# Mutating a nanobody against a peptidyl-tRNA hydrolase

Target, peptidyl-tRNA hydrolase from Methanolobus: MKDMWEYKQVIVIPEDVEMSPGKLGVQVAHASITPILKNLNRFDEIKEWFDDGKQQKKVVLKIKNRSKLLNFRDKATDEGYICEVIRDAGRTEVEPGTITALGFFPMKSEDIDKLTKKLSLFS

Starting nanobody: QVQLQESGGGLVEAGGSLRLSCLGSGLIFSRIADGWFRQAPGKEREFVASIVEALDLINYADSVKGRFTISRDNAKNTVYLQMSSLKPEDTAVYYCAGLYLDRGFVWGQGTQVTVSS

Co-folded model of the target and the binder:
């Protein structure tokens, strides 16, 4: 019950992009911070997730491929969710501009769960 | 220890201008964004402006857009808020803030801006 009000950030990774553990870690980091930096006017919500003993809870989910990830992004933005698509610079394992992640702005768990309930944890 | 210190506040007549400064000190290498916020008596703190240099991204609250300009001087580790066309409703304590990856928001102590009609 209390966990449904806890702020968390969801990040979605397409399974059709192969990334080493290190590259994946960097892309998740980009997906985490980019929505924050683009939306600092929403500082109260950031504080509920990040300030004073808050743990910046993150959940990383998976989706079958980049095409489904973009369709999911379109659905999310149509429903008023704030999110950012992350594209790799192309310096290593993947081609330049490859979509590697979708990062959501942090929000109450009950609000993001409505959108993401059918997606599985990335493991 | 990261510390932020605002200056430049004061009393100004409506239509006037002020420039606020926010000087940072301490460990600042994890600072990823800068902002100005304000709090009027009896109201909640509200967003005024932000700058994210790495993204060339500047944002303003609707109530100040076109009148206020945020900027940063990296050499001086200082963030500015140039305020023009001031209105009585701009009266507030103005706070600068830095967003840090390792600790969240760090706030200054605030500087009073009072706009007389």
């Amino acid at each position: 019950m209390k966990d449904m009000w806890e702020y968390k950030q969801v990040i979605v990774i397409p399974e059709d992009v192969e990334m080493s553990p290190g590259k994946l870690g960097v892309q998740v980091a980009h997906a985490s911070i980019t929505p924050i930096l683009k939306n600092l006017n929403r500082f109260d919500e950031i504080k509920e997730w990040f300030d004073d003993g808050k743990q910046q809870k993150k959940v990383v989910l998976k989706i079958k491929n980049r095409s489904k990830l973009l369709n999911f992004r379109d659905k999310a933005t149509d429903e008023g969710y704030i999110c950012e698509v992350i594209r790799d610079a192309g310096r290593t394992e993947v081609e330049p501009g490859t979509i590697t992640a979708l990062g959501f702005f942090p929000m109450k768990s009950e609000d993001i769960d409505k959108l993401t309930k059918k997606l599985s944890l990335f493991s | 220890q990261v510390q932020l210190q605002e200056s430049g506040g004061g009393l100004v007549e409506a239509g006037g201008s002020l420039r606020l400064s926010c000087l940072g000190s301490g460990l600042i290498f994890s600072r990823i964004a800068d902002g100005w916020f304000r709090q009027a008596p009896g109201k909640e703190r509200e967003f005024v402006a932000s700058i994210v240099e790495a993204l060339d991204l500047i944002n303003y609250a609707d109530s100040v857009k076109g009148r206020f300009t945020i900027s940063r001087d990296n050499a001086k580790n200082t963030v500015y808020l140039q305020m023009s066309s001031l209105k009585p409703e701009d009266t507030a304590v103005y706070y600068c803030a830095g967003l840090y990856l390792d600790r969240g928001f760090v706030w200054g102590q605030g500087t009073q801006v009072t706009v007389s009609s």

The site was a largely helical surface of the target, with hydrophobic I33, I36, L37, F43 and I46 alongside charged K38, D44 and K47. Its loops supplied L40, N41 and F50. Residues are numbered sequentially along each chain, not by an antibody scheme.

In the starting complex, the nanobody's framework residues F37, R45 and W107 gathered around target F43, while framework F47 lay against target L40 and N41. CDR1 and CDR2 covered target I33, L37, K38 and L40, and CDR3 reached F43, I46, K47 and F50.

All structures and binding changes here were computed, not measured in the lab. Each design was made by mutating the incumbent, the best nanobody so far, and was compared with it.

## L57W + Y100P + R103L

Predicted binding was weaker with L57W + Y100P + R103L. In CDR2, L57 had rested against target K38, while Y100 and R103 in CDR3 had only grazed target F50. The mutant could not be placed reliably, so its contacts are unknown. Tryptophan adds bulk and proline restricts the backbone, but neither could be singled out. The starting nanobody remained the incumbent.

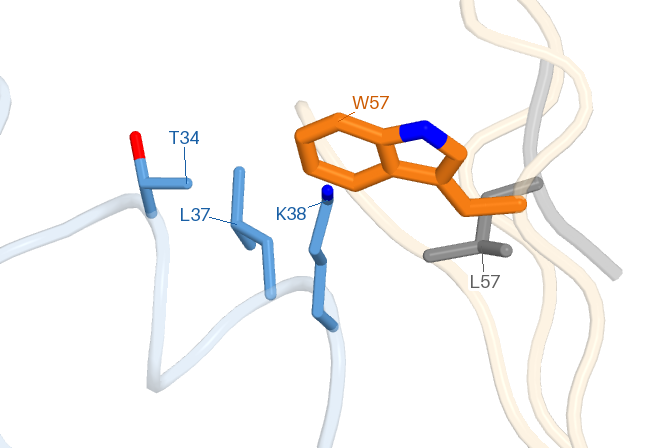
L57W near target T34, L37 and K38, with the old side chain in gray, the new one in orange and target residues in blue. Only one of the repeated predictions is pictured each time, with dashes for its possible hydrogen bonds; the text follows the consensus of the predictions, so the two can differ.

## I28T + I32L

The CDR1 pair I28T + I32L gave a predicted gain and became the incumbent. Position 28 had no lasting contact with the target as either residue. I32 had packed against target I33 and L37, whereas L32 kept only I33. Leucine preserves the hydrophobic character while moving the branch away from the backbone, which may have suited the loop, but the contacts did not explain the gain.

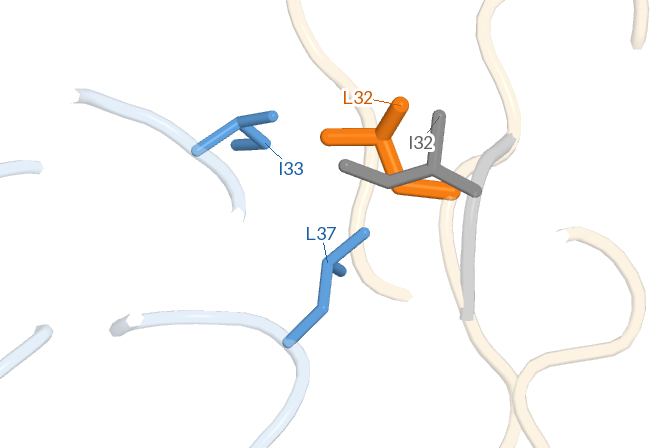
I32L beside target I33 and L37.

## F29S + L99Y + R103K

F29S + L99Y + R103K was predicted to stabilize the complex, and all three mutations were carried forward. The clearest change was at CDR3 position 99: leucine had leaned on target F50, while tyrosine lay against target I36, L40 and I46. A broad aromatic ring plausibly covered this hydrophobic cluster better.

CDR1 position 29 stayed clear of the target, and CDR3 position 103 merely exchanged a faint contact with target D52 for one with F50. This design alone could not divide the credit.

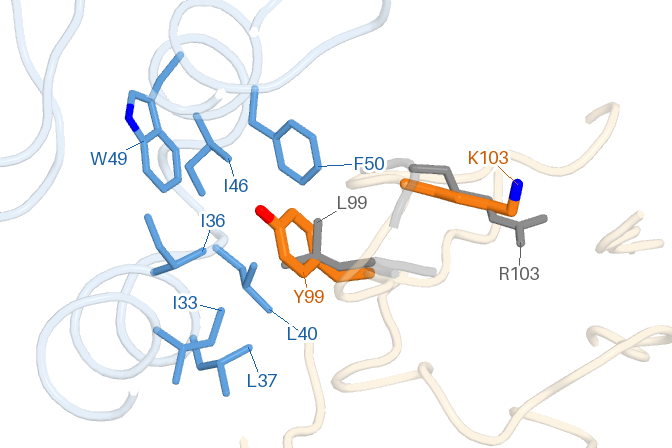
L99Y and R103K with target I33, I36, L37, L40, I46, W49 and F50.

## L57D + Y99F

With L57D + Y99F, predicted binding was essentially unchanged, and the incumbent stayed. D57 packed against target K38 as leucine had, with no salt bridge evident despite the opposite charges. F99 retained target I36, L40 and I46 and added L37 and F50, yet touching more residues brought no net advantage. Unless the two mutations offset each other, the ring at position 99 mattered more than its hydroxyl.

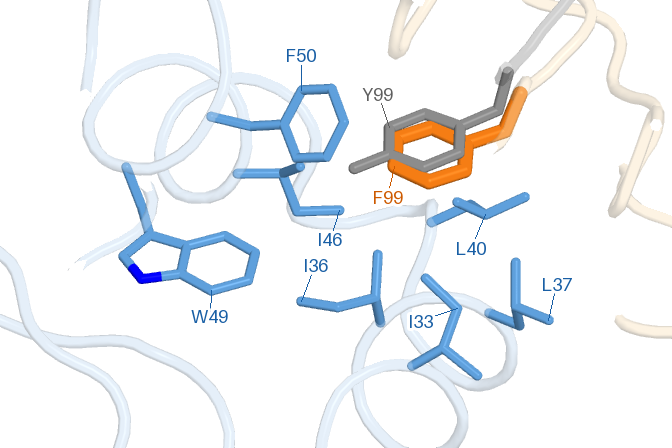
Y99F among target I33, I36, L37, L40, I46, W49 and F50.

## Y100F

On its own, Y100F caused a large predicted loss and was dropped. Y100 had only brushed target F50, and the mutant had no dependable pose. So light a contact did not explain why removing a single hydroxyl should cost this much.

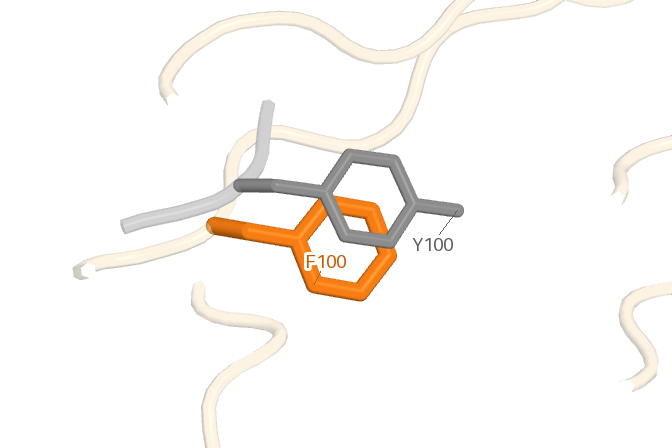
Y100F, with no target residue near enough to be drawn.

## V52A

Predicted binding was stronger with V52A, which joined the incumbent. This CDR2 position packed against target L37 both before and after. Because the mutation came alone, the gain belonged to it. Alanine lacks two of valine's methyl groups, and the smaller side chain may have let the loop settle more comfortably against the helix.

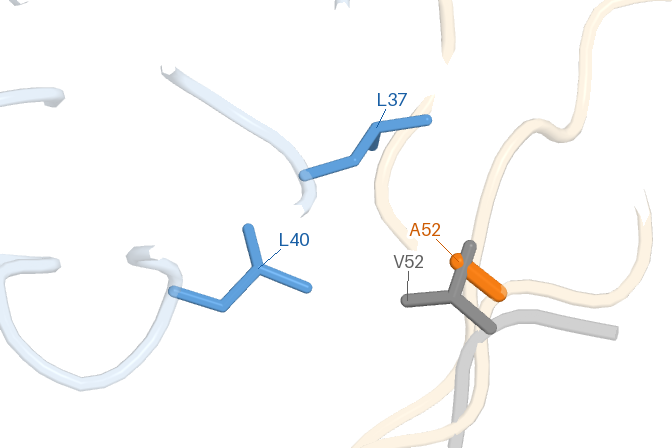
V52A next to target L37 and L40.

## A54S + Y100F

A54S + Y100F was predicted to destabilize the complex severely and was not kept. A54 in CDR2 had made no consistent target contact, and Y100 had only skimmed target F50. No trustworthy pose emerged. The result echoed the earlier Y100F design, so it said little about serine at position 54.

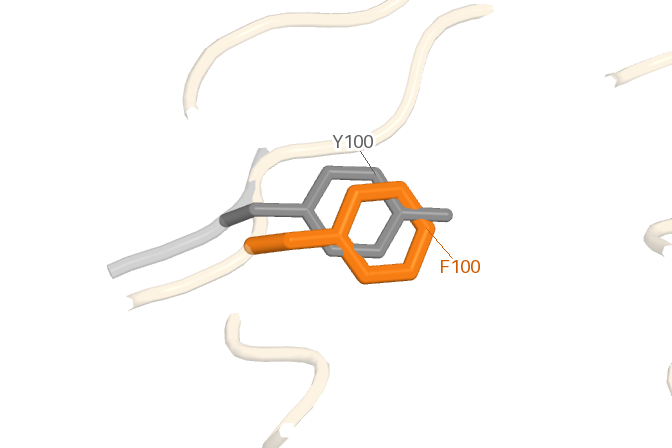
Y100F, with the variant overlaid on the earlier design's pose and no target residue close enough to show.

## A33G + L55Y + L101N

A large predicted loss followed A33G + L55Y + L101N, leaving the incumbent in place. The nanobody's A33, in CDR1, had lightly touched target L37 and L40. L55 in CDR2 had packed against target L37, and L101 in CDR3 had grazed target I33, F50 and Q56.

The mutant's position on the target was uncertain. Glycine could have loosened CDR1, tyrosine could have crowded the helix, or asparagine could have been too polar for its neighbors.

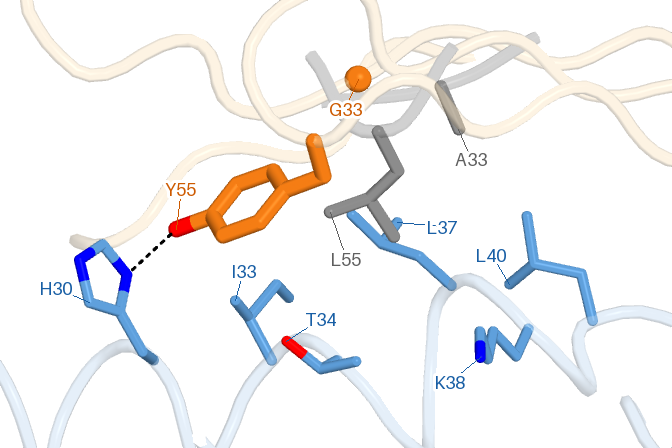
L55Y and A33G with target H30, I33, T34, L37, K38 and L40.

## Y99L

The reversion Y99L weakened predicted binding, so tyrosine was retained. Leucine gave up target I36, L40 and I46 and returned to F50. Elsewhere, the nanobody's L32 lost a contact with target L37 that was present in the incumbent.

This design isolated position 99 and supported its role in the earlier triple mutation. Hydrophobicity alone was apparently not enough: both aromatic residues had reached a cluster that leucine missed.

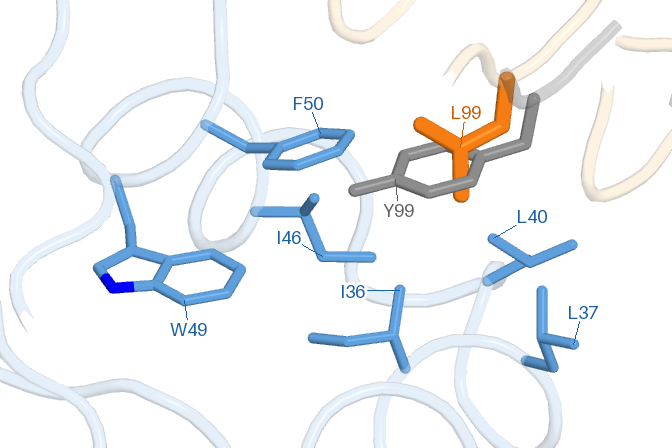
Y99L amid target I36, L37, L40, I46, W49 and F50.

## S50T + L57I + G104D

Predicted binding was much weaker for S50T + L57I + G104D, which was set aside. In CDR2, S50 had sat against target L40 and L57 against target K38, while G104 in CDR3 had just touched target F50. There was no reliable new pose to inspect. Threonine and isoleucine both branch close to the backbone, and aspartate adds charge where glycine had no side chain, so even this modest-looking set offered several ways to disturb the fit.

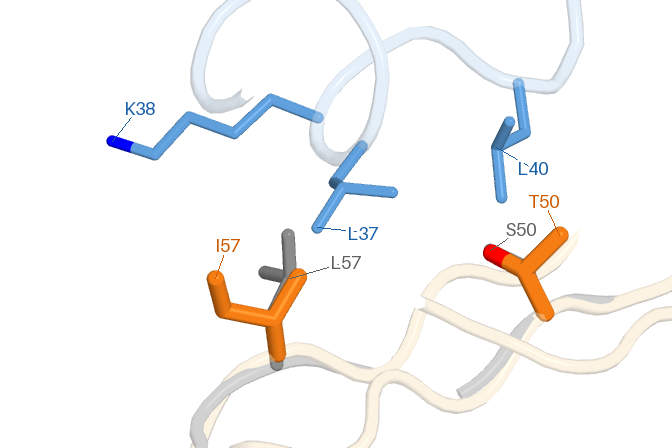
L57I and S50T near target L37, K38 and L40, with the variant overlaid on the earlier design's pose.

## N59D + Y100R

N59D + Y100R produced a steep predicted loss and was rejected. In CDR2, D59 only grazed target K38, as asparagine had, so the new negative charge found no salt bridge. R100 likewise kept tyrosine's faint contact with target F50. The nanobody's S50 lost its packing against target L40, hinting at a shift in the interface, but these small changes did not account for the size of the loss.

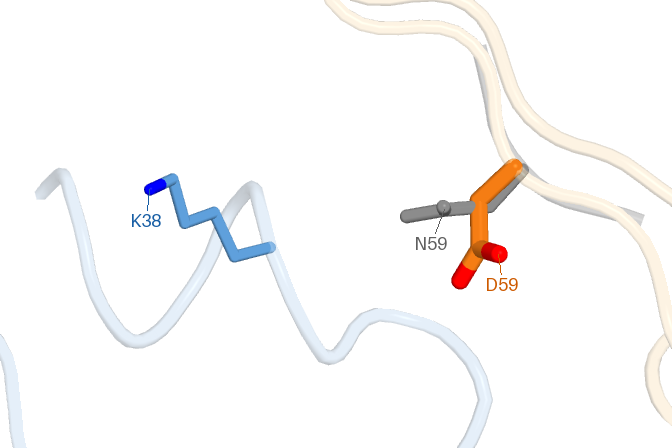
N59D beside target K38.

## L32K + G104E + F105L

The complex was predicted to be far less stable with L32K + G104E + F105L, and the incumbent held. L32 had covered target I33 and L37, and G104 had lain lightly against target F50. F105 in CDR3 had spanned target L40, F43, I46 and K47.

The mutant could not be docked with confidence. A charge facing hydrophobic residues and the removal of a well-packed ring were both plausible causes, as was the added glutamate.

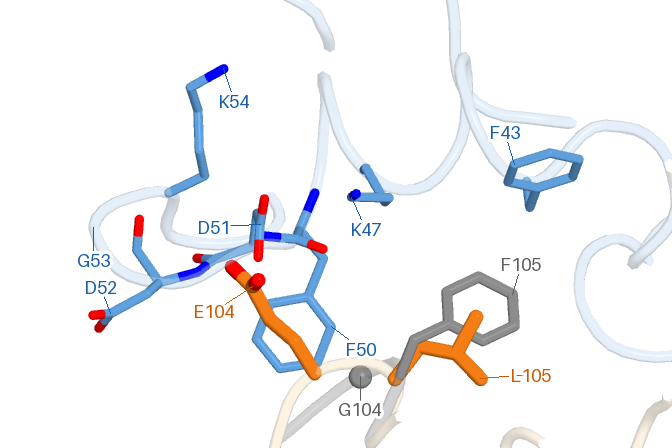
F105L and G104E with target F43, K47, F50, D51, D52, G53 and K54, the variant overlaid on the earlier design's pose.

## L32Q + S50N

For L32Q + S50N, predicted binding was far weaker, and neither mutation was kept. Q32 held on to target I33 but lost L37. N50 still packed against target L40 and added a hydrogen bond to the backbone of target L37.

The surrounding interface rearranged. The nanobody's A33 and L57 gained target L37 while its A52 lost it, Y99 traded target I36 for I33, and framework R45 came off target F43. The new hydrogen bond evidently did not compensate for the other changes, which placed polar amides against a hydrophobic surface.

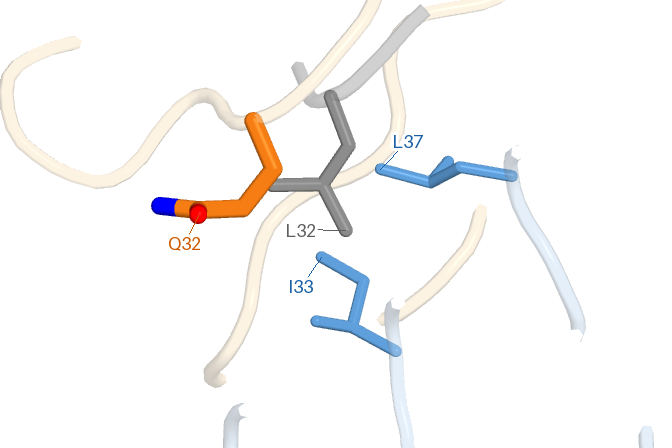
L32Q next to target I33 and L37.

## S50A + A52L + Y99R

S50A + A52L + Y99R led to a major predicted loss and was discarded. The nanobody's S50 had contacted target L40, A52 had contacted target L37, and Y99 had covered target I36, L40 and I46. No convincing pose was found. Leucine enlarged a position where shrinking had helped, and arginine brought charge to the hydrophobic cluster. Either could explain the result, and S50A could not be judged separately.

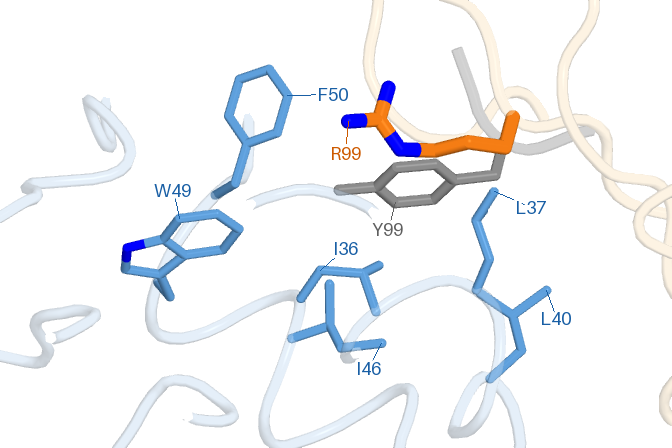
Y99R among target I36, L37, L40, I46, W49 and F50, with the variant overlaid on the earlier design's pose.

## L101R + F105W

Predicted binding fell sharply with L101R + F105W, so the incumbent was unchanged. L101 had made glancing contacts with target I33, F50 and Q56, while F105 had fitted against target L40, F43, I46 and K47. The new pose was too uncertain to interpret. Tryptophan may have been too large for that space, or arginine ill suited to its mostly nonpolar surroundings.

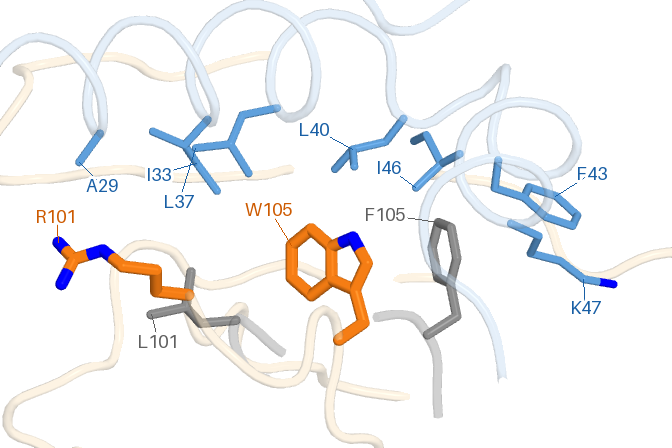
F105W and L101R with target A29, I33, L37, L40, F43, I46 and K47.

## R31K + Y100F

R31K + Y100F left predicted binding about the same and did not replace the incumbent. CDR1 position 31 had no persistent target contact with either side chain, and F100 brushed target F50 just as tyrosine had.

Y100F had twice accompanied large predicted losses, yet here it was tolerated, so the hydroxyl was not indispensable. The contacts did not show whether R31K compensated or the predictions were simply sensitive at this position.

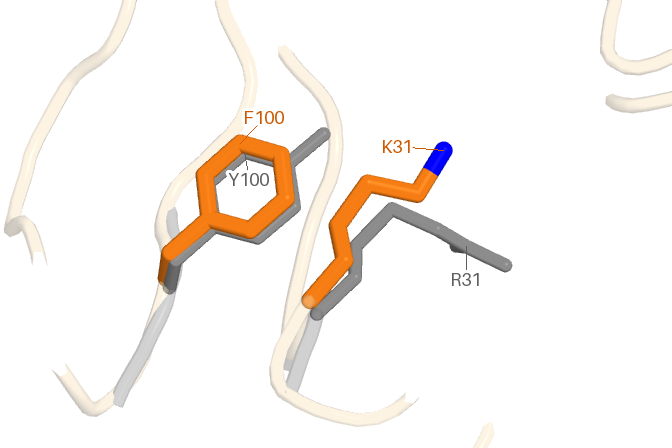
R31K and Y100F, with no target residue within drawing range.

## The resulting nanobody

The best design overall was the incumbent established by V52A: QVQLQESGGGLVEAGGSLRLSCLGSGLTSSRLADGWFRQAPGKEREFVASIAEALDLINYADSVKGRFTISRDNAKNTVYLQMSSLKPEDTAVYYCAGYYLDKGFVWGQGTQVTVSS

It carried I28T + F29S + I32L + V52A + L99Y + R103K. Its predicted binding was far stronger than that of the starting nanobody, although the modelled interface was only moderately certain.

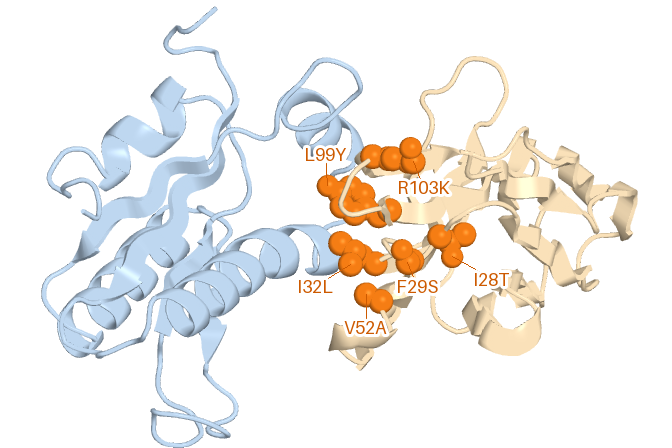
The whole final complex, with the target in pale blue, the nanobody in pale orange and side chains that differ from the start as orange spheres.

## What this target wants from a binder

The predictions favored an aromatic ring at nanobody position 99, covering target I36, L40 and I46, and a small side chain at position 52, against target L37. These preferences had the firmest support because single mutations tested them. Tyrosine at 99 outperformed leucine, and phenylalanine appeared comparable.

The favored design also kept leucines at 32 and 55 along the target's I33 and L37, compact S50 against target L40, and F105 across target L40, F43, I46 and K47. Framework F37, R45, F47 and W107 completed the interface but were never varied.

The predictions disfavored designs with charged or amide side chains at 32, 99 or 101, larger residues at 50 or 52, or replacements for G104 or F105, although those mutations always came in combinations. Y100 was safest left alone despite its light contact. Acidic residues near target K38 brought no evident benefit, and the modelled interface rewarded well-fitted hydrophobic packing more than added polar contacts.